Engineer: The site on the carrier domain of the non-reducing polyketide synthase Preu3, from Preussia isomera, mixes acidic side chains with exposed leucine and methionine. How does an antibody Fv cover the greasy parts while satisfying the charges?

Target: VDYLAQVKALLHKVSDVPIDTIQKDSTLDDLGIDSLMVMEVQTEVHSEFQLTIPNKDWATLETPGKLAEYLAKTL

Starting Fv: VH: QVQLQQPGAELVKPGASVKLSCKASGYTLTSYISNWVKQRPGQGLEWIGNISLYFGWTNYNEKFKRKATLTVDTSSSTAYMQLSSLTSDDSAVYYCVRSSGSRVYFAYWGQGTLVTVSA VL: DIVMTQAAPSVSVTPGESVSISCRSSKSLLLSIGRASLYWFLQRPGQSPQLLIYRASKRFSGVPDRFSGSGSGTAFTLRISRVEAEDVGVYYCLQTLELPVTFGAGTKLELK

Computed backbone of the complex, before any changes:
């Protein structure tokens, strides 16, 4: 399952950053995501995947690649 | 249109607790982050914290972490803030604040609840 | 915590003229894509705050074009041209880059 593509689409939806600029190793700063947008990303992950990521795990998911890997391991 | 309904006033005694409500209409509560802001008379604005309306996780300003408790009832599109161990310093107007559907944060403000802590 | 400073507690302006209100942050609010996590609000007497500007320079829906925001990094300005009586109130800046979300202390606009 291509979770990276789904993560990129989700991050584009939240941030309005063009999807073709979102890279596997982009940081939240690279994507223009501030503290409130992080909460929106978590909300969209829950809506899309029916998954609530614990805060301790969330703190390590700083790039699209890491979030995609987490989804692959968890789903 | 988005409407945030808050009670206008609450008169409470020192040492008591009060639970303030904020009911959203015009969108579902589960779609947006609810922020809470304090304003004492003649003073500026302080952010208390926020709650994810979909799954209920919270962030608190450390100054309010032992004062405020944020909860949601998604079935009624209502966010709540409970203030505990009230003192005169807690007398203030408390606003709930929601984003627009386009993620313009702090776009919509309730009318505020005036909490008066009086012996 | 990011400290937001509005150095002027008040400004006075003659109706019909322009005024600028300044806000500084203790840390850059500019994200690498050029987006700034800064908002401006007006609180008229007896009312809730209302949003004027988001992302430092974008006018919120329904806000007249005589309100404009500018600035980058740590220094931001709200400009109000052709000031009207309805513009009287307290103006606040706000940052959302980091938690806790923090406000400036406010700048009161008065008419001469």
């Amino acid at each position: 399952v291509d979770y990276l593509a789904q993560v990129k689409a989700l991050l584009h939806k939240v941030s309005d950053v063009p999807i073709d600029t979102i890279q596997k190793d982009s940081t939240l700063d690279d994507l223009g995501i501030d503290s409130l947008m992080v909460m929106e990303v978590q909300t969209e992950v829950h809506s899309e995947f029916q998954l609530t990521i614990p805060n301790k795990d969330w703190a390590t998911l700083e790039t699209p690649g890491k979030l995609a890997e987490y989804l692959a391991k968890t789903l | 249109q988005v409407q945030l309904q808050q009670p206008g006033a609450e008169l409470v005694k020192p040492g008591a607790s009060v639970k303030l409500s904020c009911k959203a209409s015009g969108y579902t509560l589960t779609s947006y982050i609810s922020n809470w802001v304090k304003q004492r008379p003649g003073q500026g604005l302080e952010w208390i914290g926020n709650i994810s309306l979909y799954f209920g996780w919270t962030n608190y300003n450390e100054k309010f972490k032992r004062k405020a408790t944020l909860t949601v009832d998604t079935s009624s599109s209502t966010a709540y803030m409970q203030l505990s161990s009230l003192t005169s310093d807690d007398s203030a107007v408390y606003y709930c604040v929601r984003s627009s559907g386009s993620r313009v944060y702090f776009a919509y403000w309730g009318q505020g609840t005036l909490v008066t802590v009086s012996a | 915590d990011i400290v937001m400073t509005q150095a002027a507690p008040s400004v006075s302006v003659t109706p019909g003229e322009s005024v600028s209100i300044s806000c500084r942050s203790s840390k850059s609010l500019l994200l690498s894509i050029g987006r700034a996590s800064l908002y401006w609000f007006l609180q008229r007497p007896g009312q809730s705050p209302q949003l004027l500007i988001y992302r430092a320079s974008k006018r919120f829906s329904g806000v007249p074009d005589r309100f404009s925001g500018s600035g980058s990094g740590t220094a931001f300005t709200l400009r109000i041209s052709r000031v009207e009586a309805e513009d009287v109130g307290v103006y606040y800046c706000l940052q959302t880059l980091e938690l806790p979300v923090t406000f400036g202390a406010g700048t009161k606009l008065e008419l001469k």

Analyst: We can compare each variant with its parent, the best design so far. Structures and binding changes all come from prediction, with nothing measured in the lab. H: and L: mark the heavy and light chains, each numbered sequentially, and target residues have no prefix.

Engineer: What does F to E at position H:55 do?

Analyst: Computed binding is about unchanged, so the parent stays. The ring in CDR-H2 lies against Q42, T43 and H46, whereas glutamate reaches T52, and L:I33 picks up D30. The ring's contacts appear replaceable.

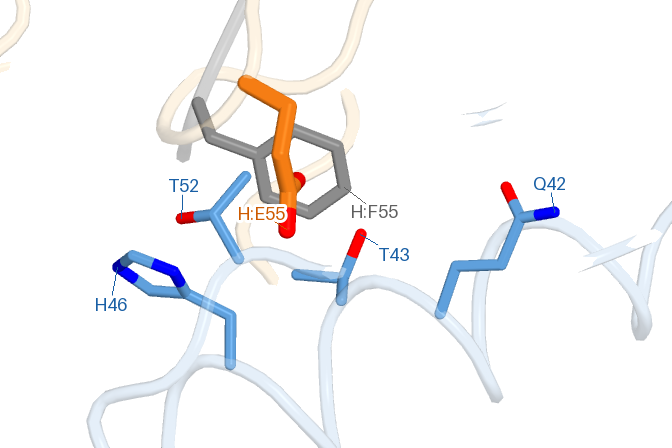
F to E at position H:55 is shown with Q42, T43, H46 and T52, the old side chain gray, the new one orange and target residues blue. Throughout, dashed lines are the polar contacts of just the one model drawn; the text counts only contacts that most of the models share.

Engineer: And L to I at position L:99?

Analyst: It ranks lower. Both side chains touch S35, but H:R103 trades its V14 contact and salt bridges to E40 and E44 for a bridge to D16, while H:Y105 bonds to the M37 backbone. Branching nearer the backbone may shift how the Fv sits.

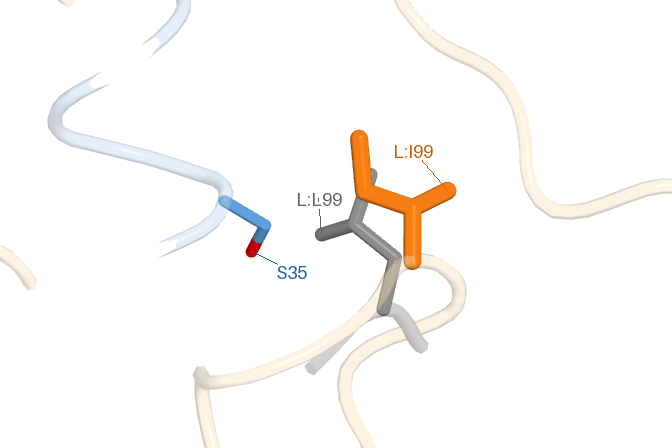
L to I at position L:99 is shown with S35.

Engineer: What about I to R at position H:33?

Analyst: Computed binding goes down. Isoleucine rests on M39 and E40. Arginine keeps only M39 and forms no salt bridge, despite the nearby acid. H:N59 and L:L99 also reach M39, but L:L31 leaves D29. A compact hydrophobe seems better suited here.

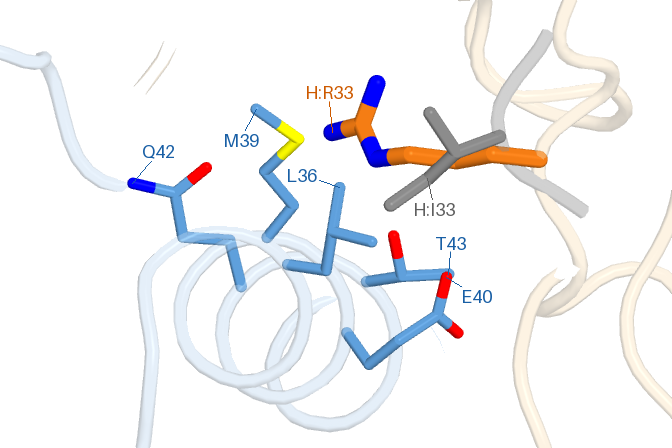
I to R at position H:33 is shown with L36, M39, E40, Q42 and T43.

Engineer: How does L to P at position L:99 fare?

Analyst: This variant ranks below the parent. Proline only grazes S35, where leucine sits snugly, and L:T96 loses its backbone-to-backbone hydrogen bond with that serine. Like isoleucine, proline constrains the backbone, which may not suit this part of CDR-L3.

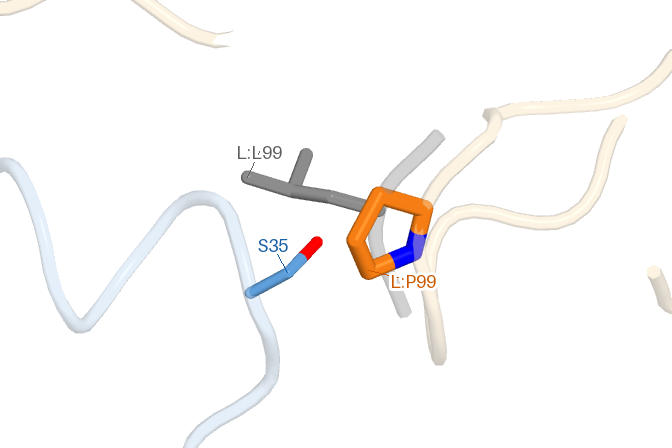
L to P at position L:99 is shown with S35.

Engineer: What about W to I at position H:57 together with Y to H at position H:105?

Analyst: The pair ranks higher and becomes the parent. Isoleucine keeps tryptophan's contact with Q42 and adds M39. Histidine retains L36 but gives up tyrosine's contacts with M37 and E40, and L:V101 settles against L36. Smaller side chains may let the hydrophobic surfaces meet more closely, though neither substitution can be credited alone.

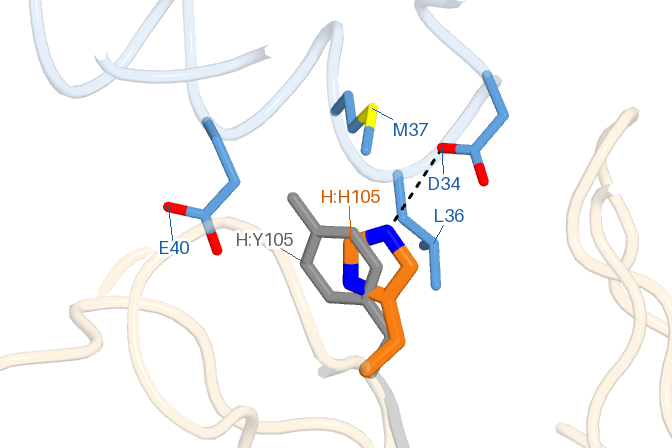
Y to H at position H:105 is shown with D34, L36, M37 and E40.

Engineer: What follows from I to E at position H:57?

Analyst: The ranking holds level, and isoleucine stays. Glutamate exchanges packing on M39 and Q42 for a hydrogen bond to N55. Meanwhile H:S31 bonds to E40, H:Y54 meets T43 and H:F55 meets Q42, so gains may offset losses.

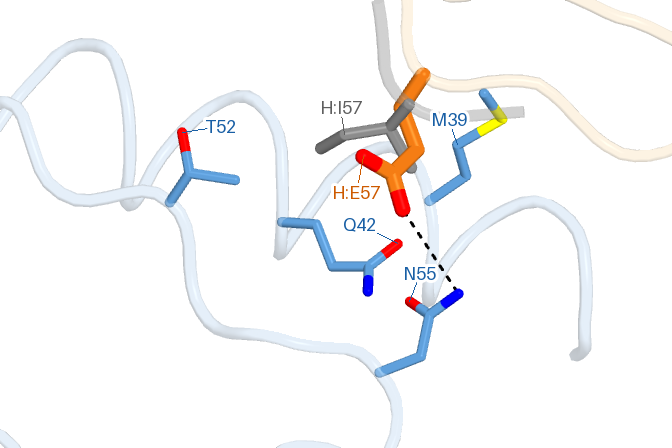
I to E at position H:57 is shown with M39, Q42, T52 and N55.

Engineer: And R to S at position L:35?

Analyst: Down goes the computed binding. Arginine hydrogen-bonds to the S15 backbone, while serine finds no lasting partner. L:S32 also loses its bond to D29, and L:I33 leaves G32. New contacts from H:S102 to the V14 backbone and H:R103 to S15 apparently fail to compensate. Arginine's reach probably steadies CDR-L1.

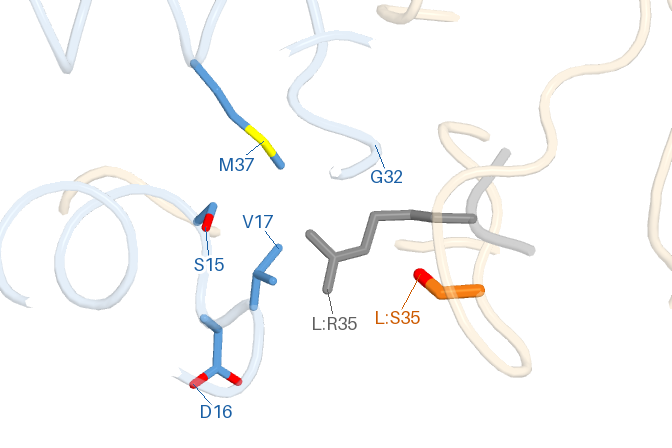
R to S at position L:35 is shown with S15, D16, V17, G32 and M37.

Engineer: What happens with L to V at position L:31?

Analyst: It ranks lower. Leucine spans D29 and G32, but the shorter valine reaches only G32. Again L:S32 loses its D29 bond and L:I33 its G32 contact, suggesting that these CDR-L1 contacts depend on one another.

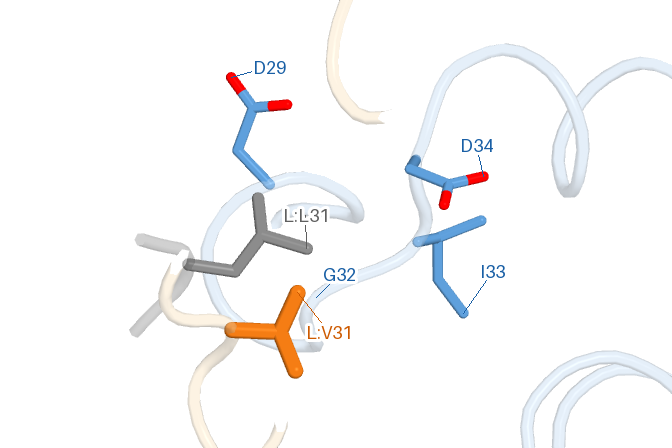
L to V at position L:31 is shown with D29, G32, I33 and D34.

Engineer: How about L to E at position L:97?

Analyst: Computed binding goes down. The backbone hydrogen bond with S35 disappears, and the new carboxylate lies near D29, where repulsion is likely. The same L:S32 and L:I33 contacts vanish, although L:R55 gains a bond to the S15 backbone.

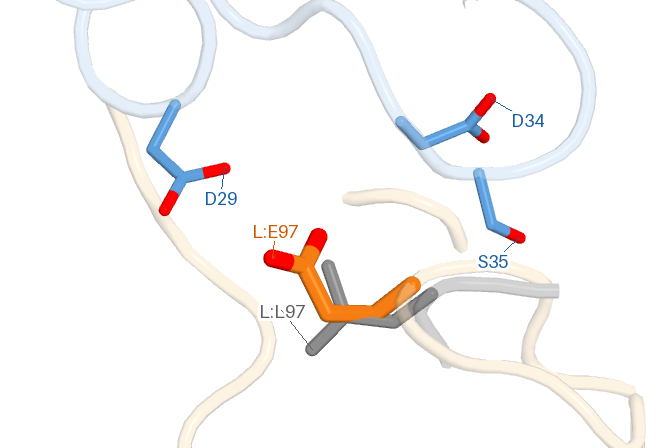
L to E at position L:97 is shown with D29, D34 and S35.

Engineer: What does T to I at position L:96 do?

Analyst: That variant ranks far lower. Threonine hydrogen-bonds to D34, bonds through its backbone to S35 and touches L36. Isoleucine keeps the S35 and L36 contacts but has no hydroxyl for D34. L:S37 also loses D34 and L:V101 leaves L36, though H:S31 gains E40. A bulkier, nonpolar group probably leaves the aspartate poorly satisfied.

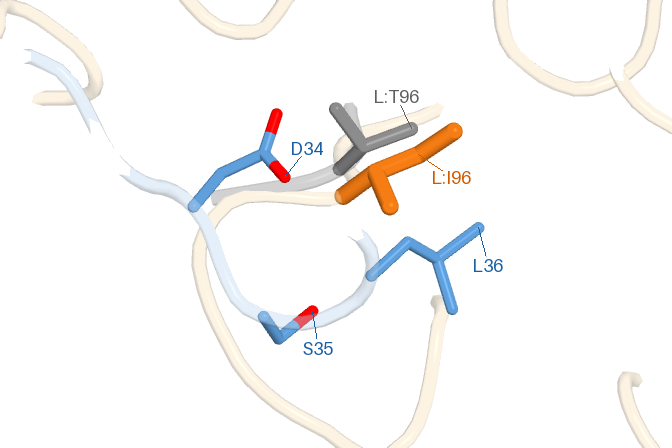
T to I at position L:96 is shown with D34, S35 and L36.

Engineer: And T to H at position L:96?

Analyst: Computed binding goes down sharply. Histidine still bonds to D34 and touches L36, but threonine's backbone bonds to S35 are gone. H:S31 again gains E40, while H:F106 and L:V101 both lose L36. A donor for D34 seems insufficient when the side chain is too large.

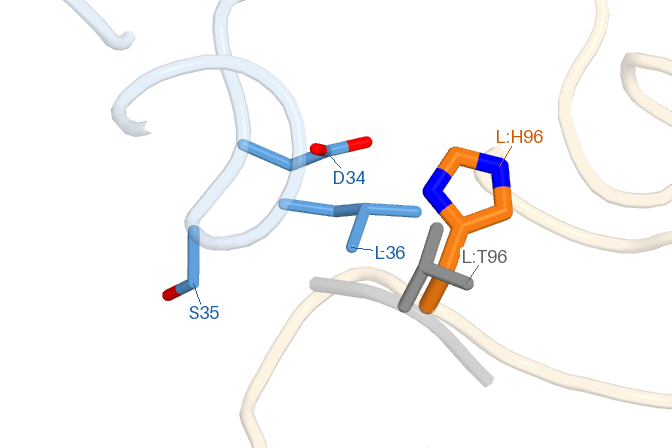
T to H at position L:96 is shown with D34, S35 and L36.

Engineer: What about F to T at position H:55?

Analyst: It ranks higher and is carried forward. In the parent, phenylalanine covers T43, H46 and S47. Threonine keeps just H46, while H:Y54 takes over T43 and S47, and L:V101 slips off L36. Threonine may make room for the neighbouring tyrosine. Since glutamate brings no gain here, removing the ring is not the whole explanation.

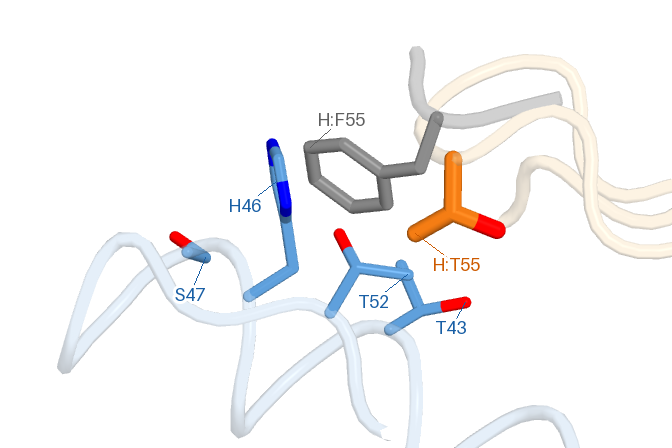
F to T at position H:55 is shown with T43, H46, S47 and T52.

Engineer: How does N to S at position H:35 compare?

Analyst: Computed binding stays about level, so asparagine remains. It only brushes L36, and serine makes no consistent target contact, so there seems little to lose. Added packing from H:R103 on V14 and E44, and from L:V101 on L36, brings no clear benefit.

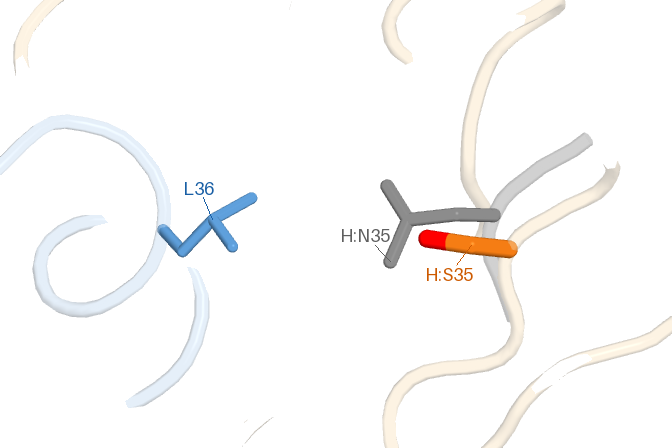
N to S at position H:35 is shown with L36.

Engineer: And V to L at position L:101?

Analyst: Computed binding goes up, making this the new parent. Valine only skims S35 and L36, whereas leucine rests firmly against L36, with no contact changes elsewhere. The extra carbon probably closes a gap beside the target's leucine.

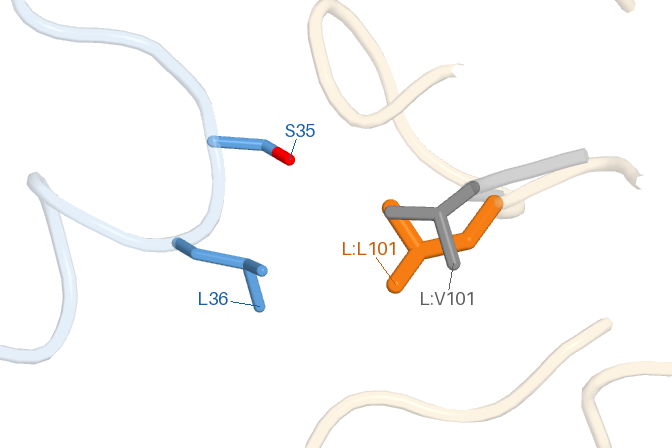
V to L at position L:101 is shown with S35 and L36.

Engineer: What comes of T to S at position L:96?

Analyst: It ranks alongside the parent, and threonine stays. Serine preserves the D34 hydrogen bond, the backbone bonds to S35 and the L36 contact. Taken with isoleucine and histidine, this suggests that a small side chain with a hydroxyl matters, while the methyl is dispensable.

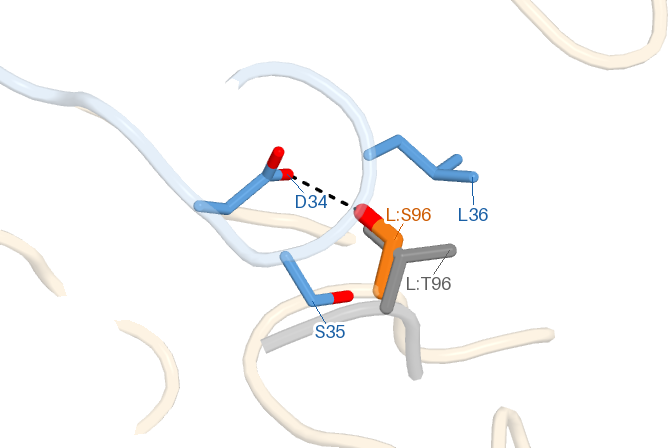
T to S at position L:96 is shown with D34, S35 and L36.

Engineer: Which design comes out best overall?

Analyst: The one carrying H:T55, H:I57, H:H105 and L:L101. It ranks far higher than the start, though confidence in its predicted interface is only moderate.

Final Fv: VH: QVQLQQPGAELVKPGASVKLSCKASGYTLTSYISNWVKQRPGQGLEWIGNISLYTGITNYNEKFKRKATLTVDTSSSTAYMQLSSLTSDDSAVYYCVRSSGSRVHFAYWGQGTLVTVSA VL: DIVMTQAAPSVSVTPGESVSISCRSSKSLLLSIGRASLYWFLQRPGQSPQLLIYRASKRFSGVPDRFSGSGSGTAFTLRISRVEAEDVGVYYCLQTLELPLTFGAGTKLELK

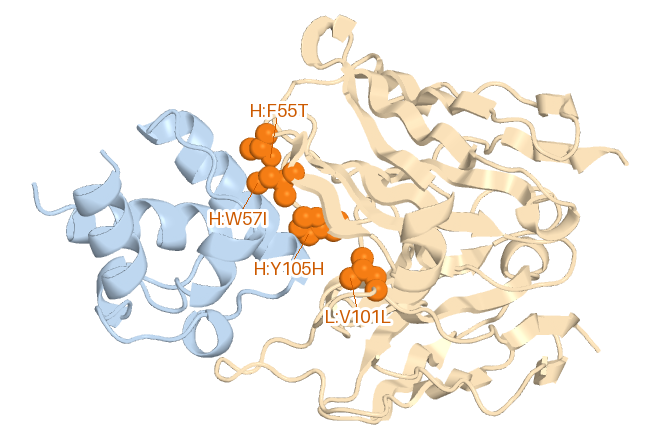
The whole final complex is shown with the target pale blue, the binder pale orange and side chains that differ from the start as orange spheres.

Engineer: So what does this target want from a binder?

Analyst: The predictions favor a close fit around D34, S35 and L36. That means a small hydroxyl side chain at L:96, leucines at L:97 and L:99 beside S35, and L:L101 joining H:H105 and H:F106 on L36. In CDR-L1, they favor leucine's length at L:31, with L:S32 bonding to D29, and arginine's reach at L:35.

On the heavy chain, they favor hydrophobic H:I33 on M39 and small H:T55 beside H:Y54, which covers T43, H46 and S47. H:R103 pairs with E40 and E44 in the model, though no substitution tests it directly, and H:57 accepts isoleucine or glutamate. They disfavor bulk at L:96, an acid at L:97 near D29, isoleucine or proline at L:99, shorter side chains at L:31 or L:35, and arginine at H:33.